# Shaping a nanobody against a SpoVG family protein

The target is a SpoVG family protein from Eisenbacteria bacterium, and the sequence used may be just one domain of it. The binding site is made mainly of strands and loops, with a small helical portion.

Target sequence: MKITEIRMFLCDDTKLKATLSLTLEDQFVIKGIKVIEGRQGLFLAMPSRRKEDGTYEDICHPVNKETRDYFEQTVLEHYKERREGRGSGNRRPSEDDHSSPAPPA

Starting nanobody: EVQLVESGGGLVQPGGSLRLSCAASGGSSNIYRMGWFRQAPGKEREFVAAIIFFDGDTAYADSVKGRFTISADNSKNTAYLQMNSLKPEDTAVYYCAKYGWGEYSDWGQGTLVTVSS

A model of the two together, with the target as the first chain:
Amino acid sequence: MKITEIRMFLCDDTKLKATLSLTLEDQFVIKGIKVIEGRQGLFLAMPSRRKEDGTYEDICHPVNKETRDYFEQTVLEHYKERREGRGSGNRRPSEDDHSSPAPPA
Amino acid sequence: EVQLVESGGGLVQPGGSLRLSCAASGGSSNIYRMGWFRQAPGKEREFVAAIIFFDGDTAYADSVKGRFTISADNSKNTAYLQMNSLKPEDTAVYYCAKYGWGEYSDWGQGTLVTVSS
Repeated sequence: MKITEIRMFLCDDTKLKATLSLTLEDQFVIKGIKVIEGRQGLFLAMPSRRKEDGTYEDICHPVNKETRDYFEQTVLEHYKERREGRGSGNRRPSEDDHSSPAPPA
Repeated sequence: EVQLVESGGGLVQPGGSLRLSCAASGGSSNIYRMGWFRQAPGKEREFVAAIIFFDGDTAYADSVKGRFTISADNSKNTAYLQMNSLKPEDTAVYYCAKYGWGEYSDWGQGTLVTVSS
């Protein structure tokens, strides 16, 4: 299962560094993924919901270690590129191209 | 791999208080969400409370609402359970676990709480 698009929104928070969506196989989108700063560095949190018994569960998630590693590596590498481009350039990274508000209407 | 260690259990009289700690350690101790569970002898493990470290959002079992308070220190990867107005029915081994990738995992070894006169 291949990540074919990442739409990432950087955040100015000490712990929440970004929110994002993933497009898989150009066919399916997962929204509400977060990049979080933990004690051991950055990691991903999947979208989750509160159940009737008060506990939380992830709405969707990888089911094996290989896929978890692939998701984290791909997303965190993309995050670092976005932060470096933002910090090194005089304009925002490629996110500006698709976040331009001037829709045809 | 995360290693969770519970502490703060003990013997207390009814109406007393205890504060439990769940400290995460090890090379891979990134935690987004942590929960407390308990298991009395002969009973199934039951949910007590949970917290999202990032924003402090909390959830409680009905049996402990108003008496127990969960909190977290993000900088220490530690969750706390303040237990007030303790009752004999709160007697159990209390466990913490982290939540991620669809499951609670990395369960601690537990800390015994006994509420008895």

Residues are numbered sequentially along each chain, without an antibody numbering scheme. All structures and effects here come from computer prediction, and none is measured. Each trial mutates the working design, the best so far, and is compared with it.

## CDR2 and the tip of CDR3

What happens with proline in place of the binder's Phe54, which rests against target Lys15 from CDR2? The mutation is computed to be unfavorable, and the variant cannot be placed reliably on the target. Proline removes the aromatic ring and restricts the backbone, and either change could unsettle the loop.

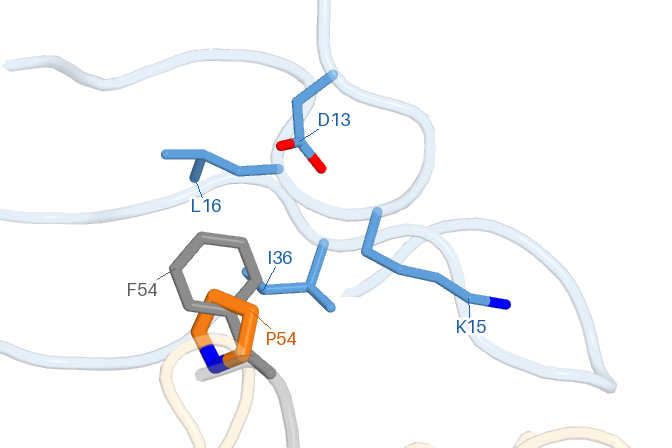
Proline in place of Phe54, laid onto the earlier pose, with the old side chain gray, the new one orange, and target Asp13, Lys15, Leu16 and Ile36 blue. The close-ups each come from a single predicted structure, whose polar contacts are dashed; the discussion ignores those that don't recur across predictions.

How does the nanobody fare with glycine in place of Asp57, which forms a salt bridge with target Arg50 and a hydrogen bond to target Tyr56? Predicted binding is essentially unchanged, and the working design keeps its aspartate. Glycine makes no lasting contact, so those polar bonds seem to add little, perhaps because water competes for them.

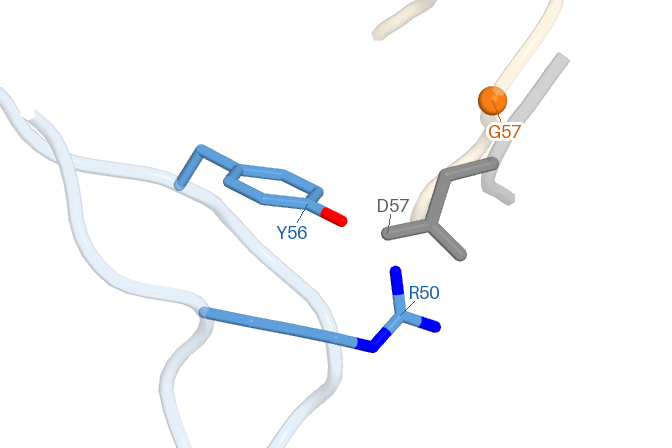
Glycine in place of Asp57, with target Arg50 and Tyr56.

The backbone of CDR3's Gly102 hydrogen-bonds to target Asp58, so what follows from histidine in its place? The predicted effect is negative. No dependable binding arrangement emerges. The loop may need glycine's small size or backbone freedom to lie against the target.

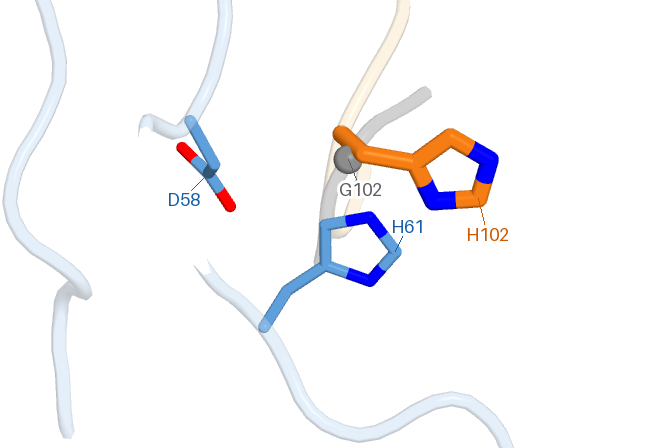
Histidine in place of Gly102, with target Asp58 and His61.

## CDR1 and its neighbors

What does leucine do in place of the binder's Ile31, which only grazes target Phe43? The variant is predicted to bind worse, and its position on the target is uncertain. So faint a contact does not explain the result, though isoleucine's branching near the backbone might help shape CDR1.

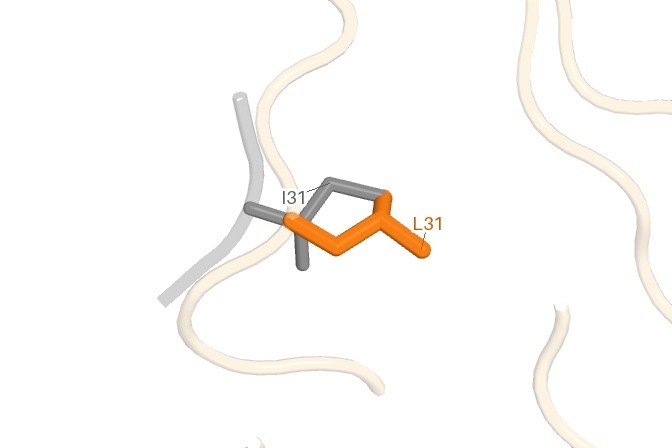
Leucine in place of Ile31, with no target residue near enough to draw.

The binder's Asn30 lies against target Gln40 and Phe43 and hydrogen-bonds to the backbone of Arg39 and Gln40. What comes of arginine in its place, together with glutamate in place of Asp57, the partner of target Arg50 and Tyr56? The pair is predicted to destabilize the complex, and no clear pose is found. Since position 57 tolerates glycine, suspicion falls on the lost asparagine, but the mutations are not separated.

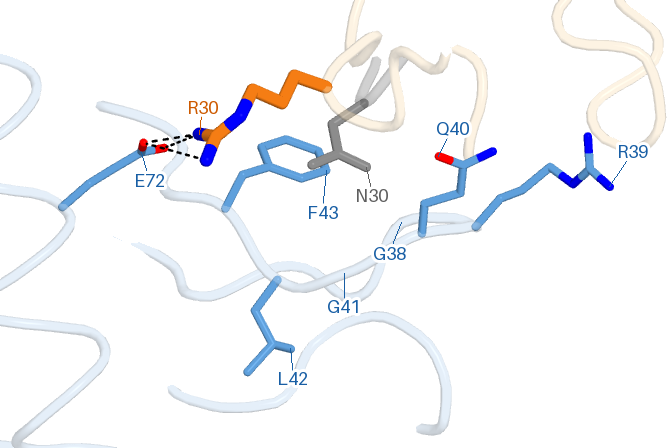
Arginine in place of Asn30, with the target's Gly38 to Phe43 stretch and Glu72.

What about tryptophan in place of Tyr32 and arginine in place of Tyr99? The binder's Tyr32 sits on target Ile36, Phe43 and Ala45, while Tyr99 covers target Tyr56, Glu57 and Asp58 and hydrogen-bonds to the Asp58 backbone. The combination is computed to be unfavorable. With no trustworthy pose, added bulk at 32 and the lost ring at 99 both remain possible causes.

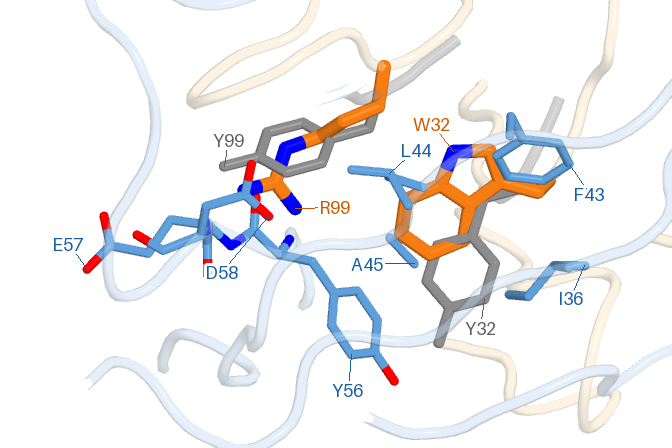
Tryptophan in place of Tyr32 and arginine in place of Tyr99, with target Ile36, Phe43, Ala45 and Tyr56 to Asp58.

How does the binder respond to histidine in place of Asn30, which holds the target's Arg39 and Gln40 backbone, plus serine in place of Gly100, which just brushes target Asp58? The predicted effect is negative, and the docking is unresolved. Histidine may be unable to copy the amide's hydrogen bonds, although the serine could also be responsible.

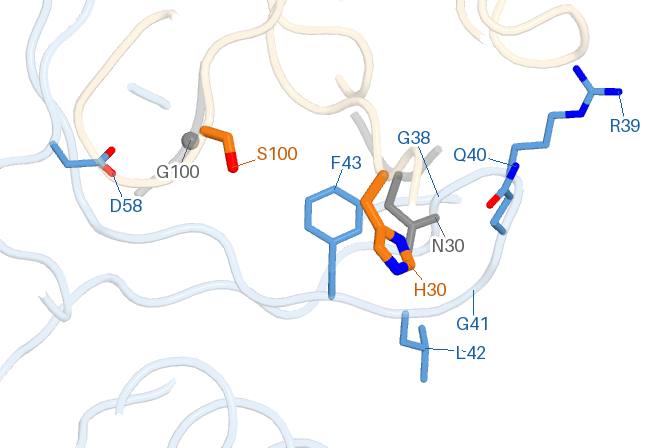
Histidine in place of Asn30 and serine in place of Gly100, with target Gly38 to Phe43 and Asp58.

The binder's Arg33 hydrogen-bonds to target Ser48 and leans on Tyr56, so what is the effect of isoleucine in its place? This variant is predicted to bind far better and becomes the working design. Isoleucine keeps the Tyr56 contact without the hydrogen bond, and the binder's Phe54 now reaches target Lys34. A compact hydrophobic group probably suits the tyrosine ring better than a long, charged one that is costly to bury.

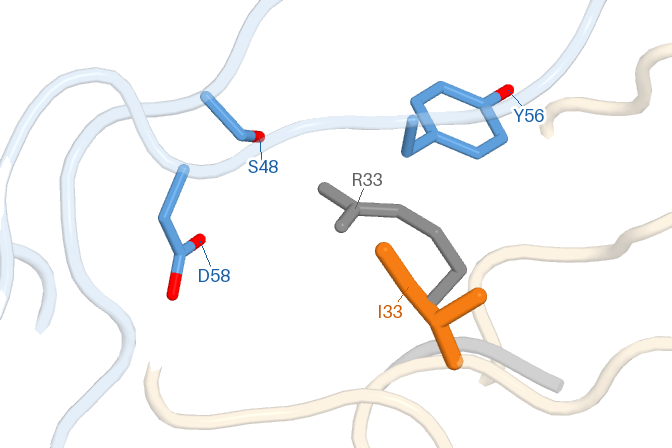
Isoleucine in place of Arg33, with target Ser48, Tyr56 and Asp58.

## Aromatic contacts and the positions around them

What follows from asparagine in place of Ser28, at the fringe of target Gln40, and tyrosine in place of Phe54, now lying against target Lys15, Leu16, Lys34 and Ile36? The predicted effect is positive, and both mutations join the working design. Each new residue has the same partners as the old, so the contacts do not explain the gain. Tyrosine's hydroxyl may suit a patch edged by lysines, but neither mutation is tested alone.

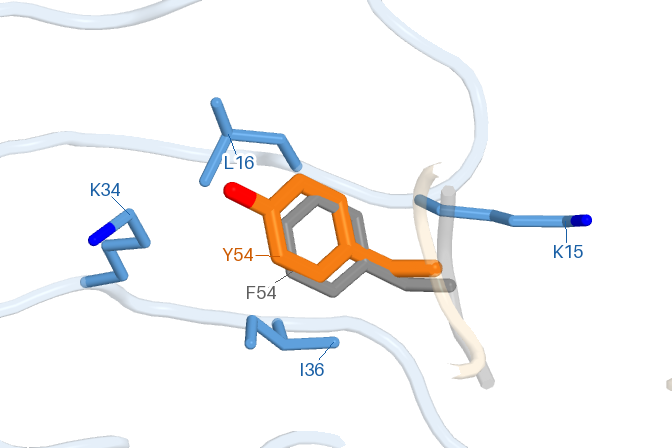
Tyrosine in place of Phe54, with target Lys15, Leu16, Lys34 and Ile36.

What happens with serine in place of Phe53, which skims target Lys15, and tryptophan in place of Tyr99, which spans target Tyr56 to Asp58? The pair is computed to be strongly unfavorable. Serine still skims Lys15, and tryptophan covers the same stretch, but hydrogen-bonds to Asp58 itself where tyrosine used its backbone. The binder's Trp101 loses its own backbone bond to Asp58. The larger ring may displace CDR3, or Phe53 may be needed to support CDR2.

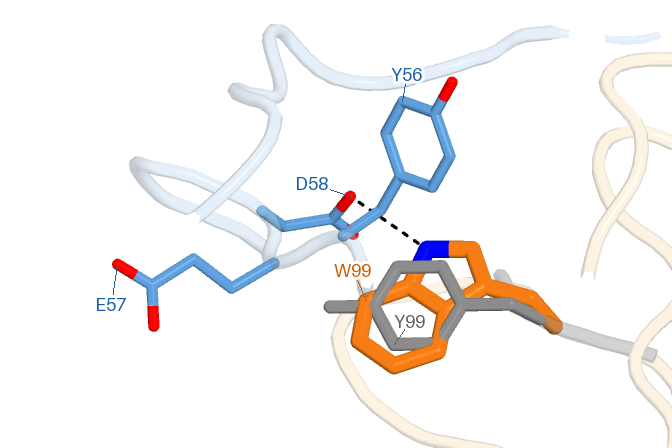
Tryptophan in place of Tyr99, with target Tyr56, Glu57 and Asp58.

The binder's Asn30 now bonds to the target backbone from Arg39 to Gly41, and Tyr32 adds a hydrogen bond to target Ser48 to its Ile36, Phe43 and Ala45 contacts. How do arginine in place of Asn30 and leucine in place of Tyr32 fare? They are predicted to destabilize the complex greatly. Arginine stays on Phe43 and forms a salt bridge with target Glu72 but abandons the backbone bonds, while leucine retains only Phe43 and Ala45. The new bridge apparently cannot repay the combined losses.

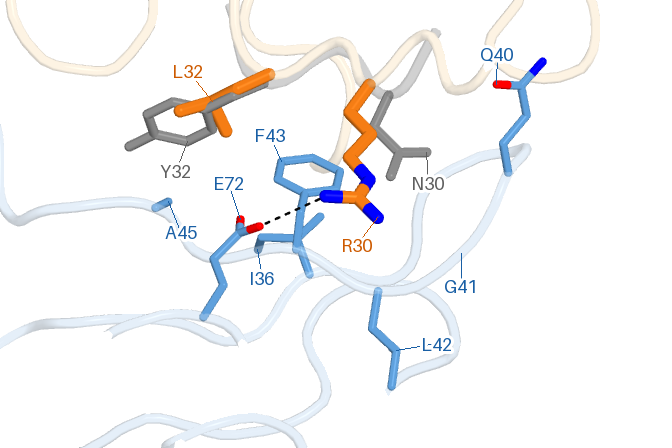
Arginine in place of Asn30 and leucine in place of Tyr32, with target Ile36, Gln40 to Phe43, Ala45 and Glu72.

What is the effect of serine in place of the binder's Thr58, whose backbone hydrogen-bonds to target Arg50? It is computed to be about neutral, so threonine stays. The bond survives, as expected of one that needs no side chain, although the binder's Gly27 loses a backbone bond to target Gln40.

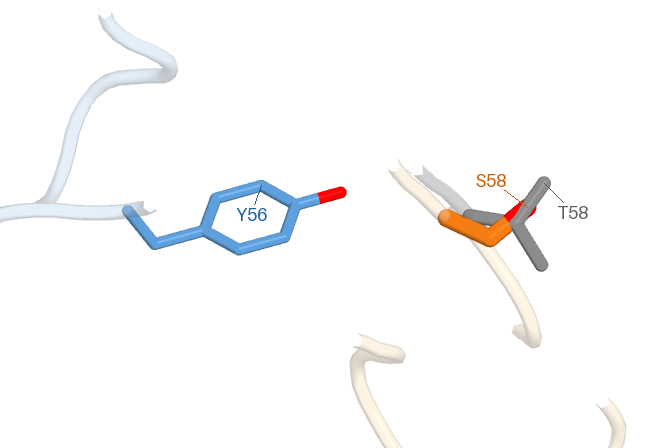
Serine in place of Thr58, with target Tyr56.

What comes of threonine in place of Ile33, against target Tyr56, and valine in place of Tyr54, against target Lys15, Leu16, Lys34 and Ile36? The variant is predicted to bind much worse. Threonine still meets Tyr56, but valine reaches only Lys15, and the binder's Tyr32 loses its bond to target Ser48. Both side chains shrink, so reduced hydrophobic coverage at either position is a plausible cause.

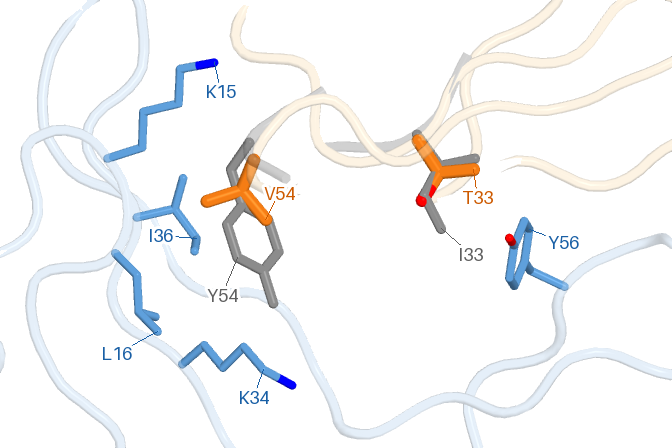
Threonine in place of Ile33 and valine in place of Tyr54, with target Lys15, Leu16, Lys34, Ile36 and Tyr56.

How does alanine do in place of the binder's Tyr99, which lies along target Tyr56 to Asp58 and bonds to the Asp58 backbone? The predicted effect is strongly negative. Alanine keeps no stable contact, and CDR1 loses the bonds from Gly27 to target Gln40 and from Tyr32 to target Ser48. The tyrosine therefore seems both to grip the strand and to help seat the whole nanobody.

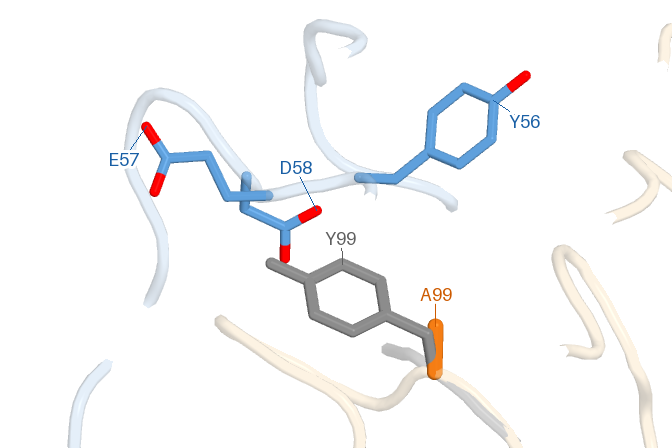
Alanine in place of Tyr99, with target Tyr56, Glu57 and Asp58.

## The loops facing target Phe43 and Tyr56

What happens with asparagine in place of Gly27, whose backbone bonds to target Gln40, and aspartate in place of Ile31, on the margin of target Phe43? The pair is predicted to destabilize the complex severely. Asparagine touches Gln40 without the bond, and aspartate finds no regular partner. The binder's Tyr32 trades target Ile36 for a hydrogen bond to Asp58, its Phe37 meets target Thr55, and its Tyr54 leaves target Leu16. Such scattered changes suggest that a reshaped CDR1 shifts the binder.

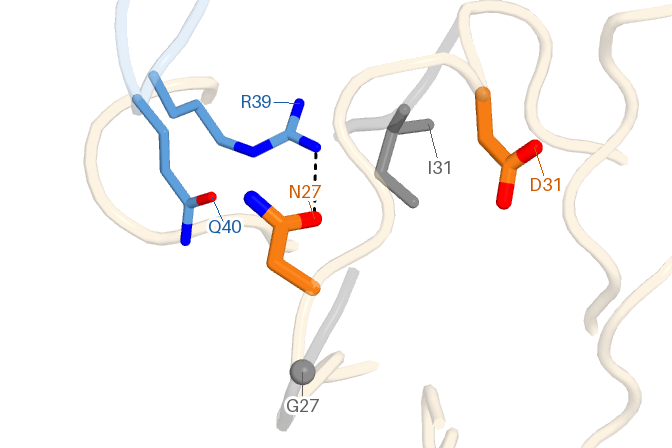
Asparagine in place of Gly27 and aspartate in place of Ile31, with the old binder laid onto the new pose beside target Arg39 and Gln40.

The binder's Tyr32 contacts target Ile36, Phe43, Ala45 and Ser48, and its Ala50 touches target Tyr56. What do tryptophan in place of Tyr32 and leucine in place of Ala50 do? They are computed to be unfavorable. Tryptophan keeps those neighbors but not the Ser48 hydrogen bond, and leucine adds target Thr55. The binder's Asp57 and Ala59 lose their Tyr56 contacts, and Gly26 its backbone bond to target Gln40. The extra bulk may push nearby residues away.

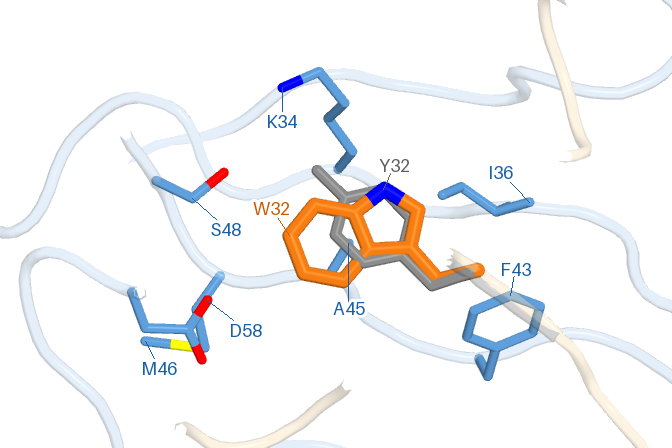
Tryptophan in place of Tyr32, with target Lys34, Ile36, Phe43, Ala45, Met46, Ser48 and Asp58.

What follows from serine in place of the binder's Asn30, which nestles against target Gly38, Gln40 and Phe43 and bonds to the Arg39 to Gly41 backbone? The nanobody is predicted to bind far worse. Only the Phe43 contact remains. Asparagine's amide can both donate and accept hydrogen bonds, and apparently has a reach and geometry that serine, arginine and histidine do not reproduce.

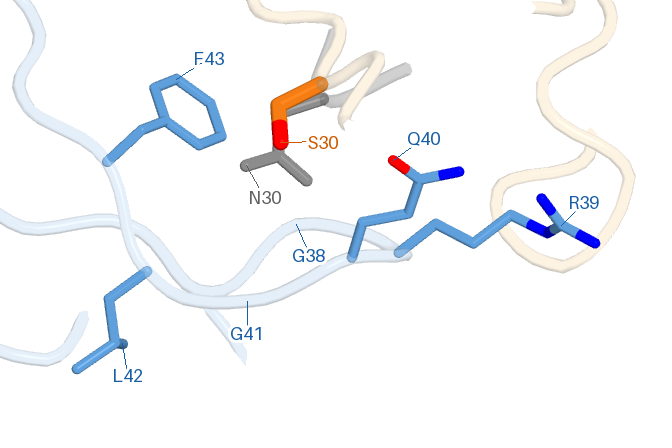
Serine in place of Asn30, with target Gly38 to Phe43.

How does the binder fare with arginine in place of Tyr32, the partner of target Ile36, Phe43, Ala45 and Ser48, and glutamine in place of Gly100, which scarcely meets target Asp58? The pair is predicted to stabilize the complex, and both enter the working design. Arginine keeps Phe43 and Ala45, bonds to the target's Met46 backbone and forms a salt bridge with Asp58. Glutamine bonds to the target's Leu44 backbone. These links seem to outweigh losing tyrosine's Ile36 and Ser48 contacts, Gly26's bond to target Gln40 and Tyr99's contact with target Tyr56. Neither mutation can be credited separately.

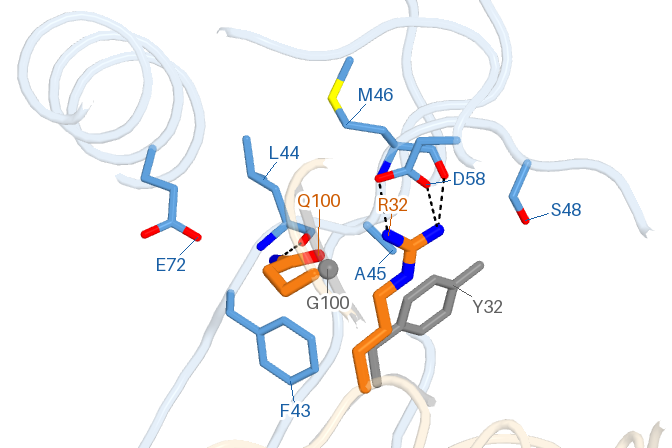
Arginine in place of Tyr32 and glutamine in place of Gly100, with target Phe43 to Met46, Ser48, Asp58 and Glu72.

What about isoleucine in place of Ala59, beside target Arg50 and Tyr56, and proline in place of Tyr99, which lies on target Glu57 and Asp58 and bonds to the latter's backbone? The predicted effect is sharply negative, and no reliable pose results. Losing the tyrosine is a likely cause, given the alanine result, although isoleucine may also crowd its neighbors.

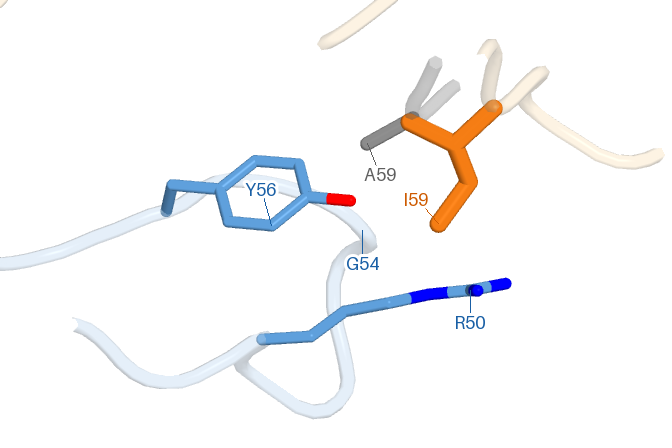
Isoleucine in place of Ala59, with target Arg50, Gly54 and Tyr56.

## The interface as a whole

The best design carries Asn28, Arg32, Ile33, Tyr54 and Gln100. It is predicted to bind far better than the starting nanobody, and its interface is modelled with confidence.

Final nanobody: EVQLVESGGGLVQPGGSLRLSCAASGGNSNIRIMGWFRQAPGKEREFVAAIIFYDGDTAYADSVKGRFTISADNSKNTAYLQMNSLKPEDTAVYYCAKYQWGEYSDWGQGTLVTVSS

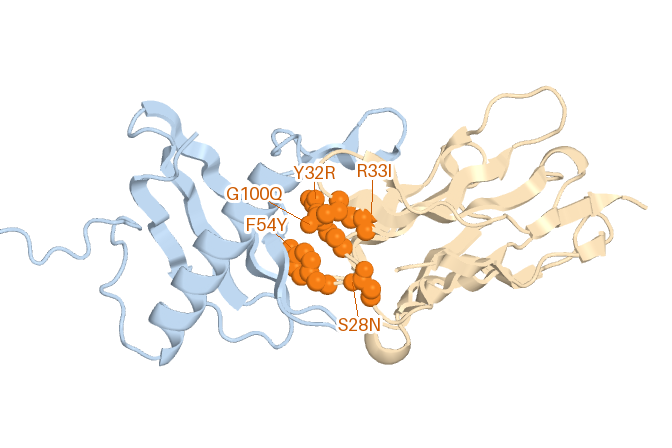
The final complex, with the target pale blue, the binder pale orange and the side chains that differ from the start as orange spheres.

The predictions favor asparagine at binder position 30 to hold the target's Arg39 to Gly41 backbone, hydrophobic isoleucine at 33 against target Tyr56, and tyrosine at 99 along target Glu57 and Asp58. An aromatic ring at 54 suits the target's Lys15, Leu16, Lys34 and Ile36 patch. Arg32 and Gln100 are favored as a pair, offering long polar side chains to target Asp58 and the Leu44 and Met46 backbone. The binder's Trp101 contacts target Leu44, Met46, Pro62, Arg68 and Glu72, but is never mutated, so its contribution is untested.

The predictions argue against replacing Asn30 or Tyr99, and against proline at 54, leucine at 31 or histidine at 102. Extra bulk at 50 or 59 is suspect, though tested only in pairs. Positions 57 and 58 tolerate smaller residues, and a salt bridge alone is no guarantee of better predicted binding.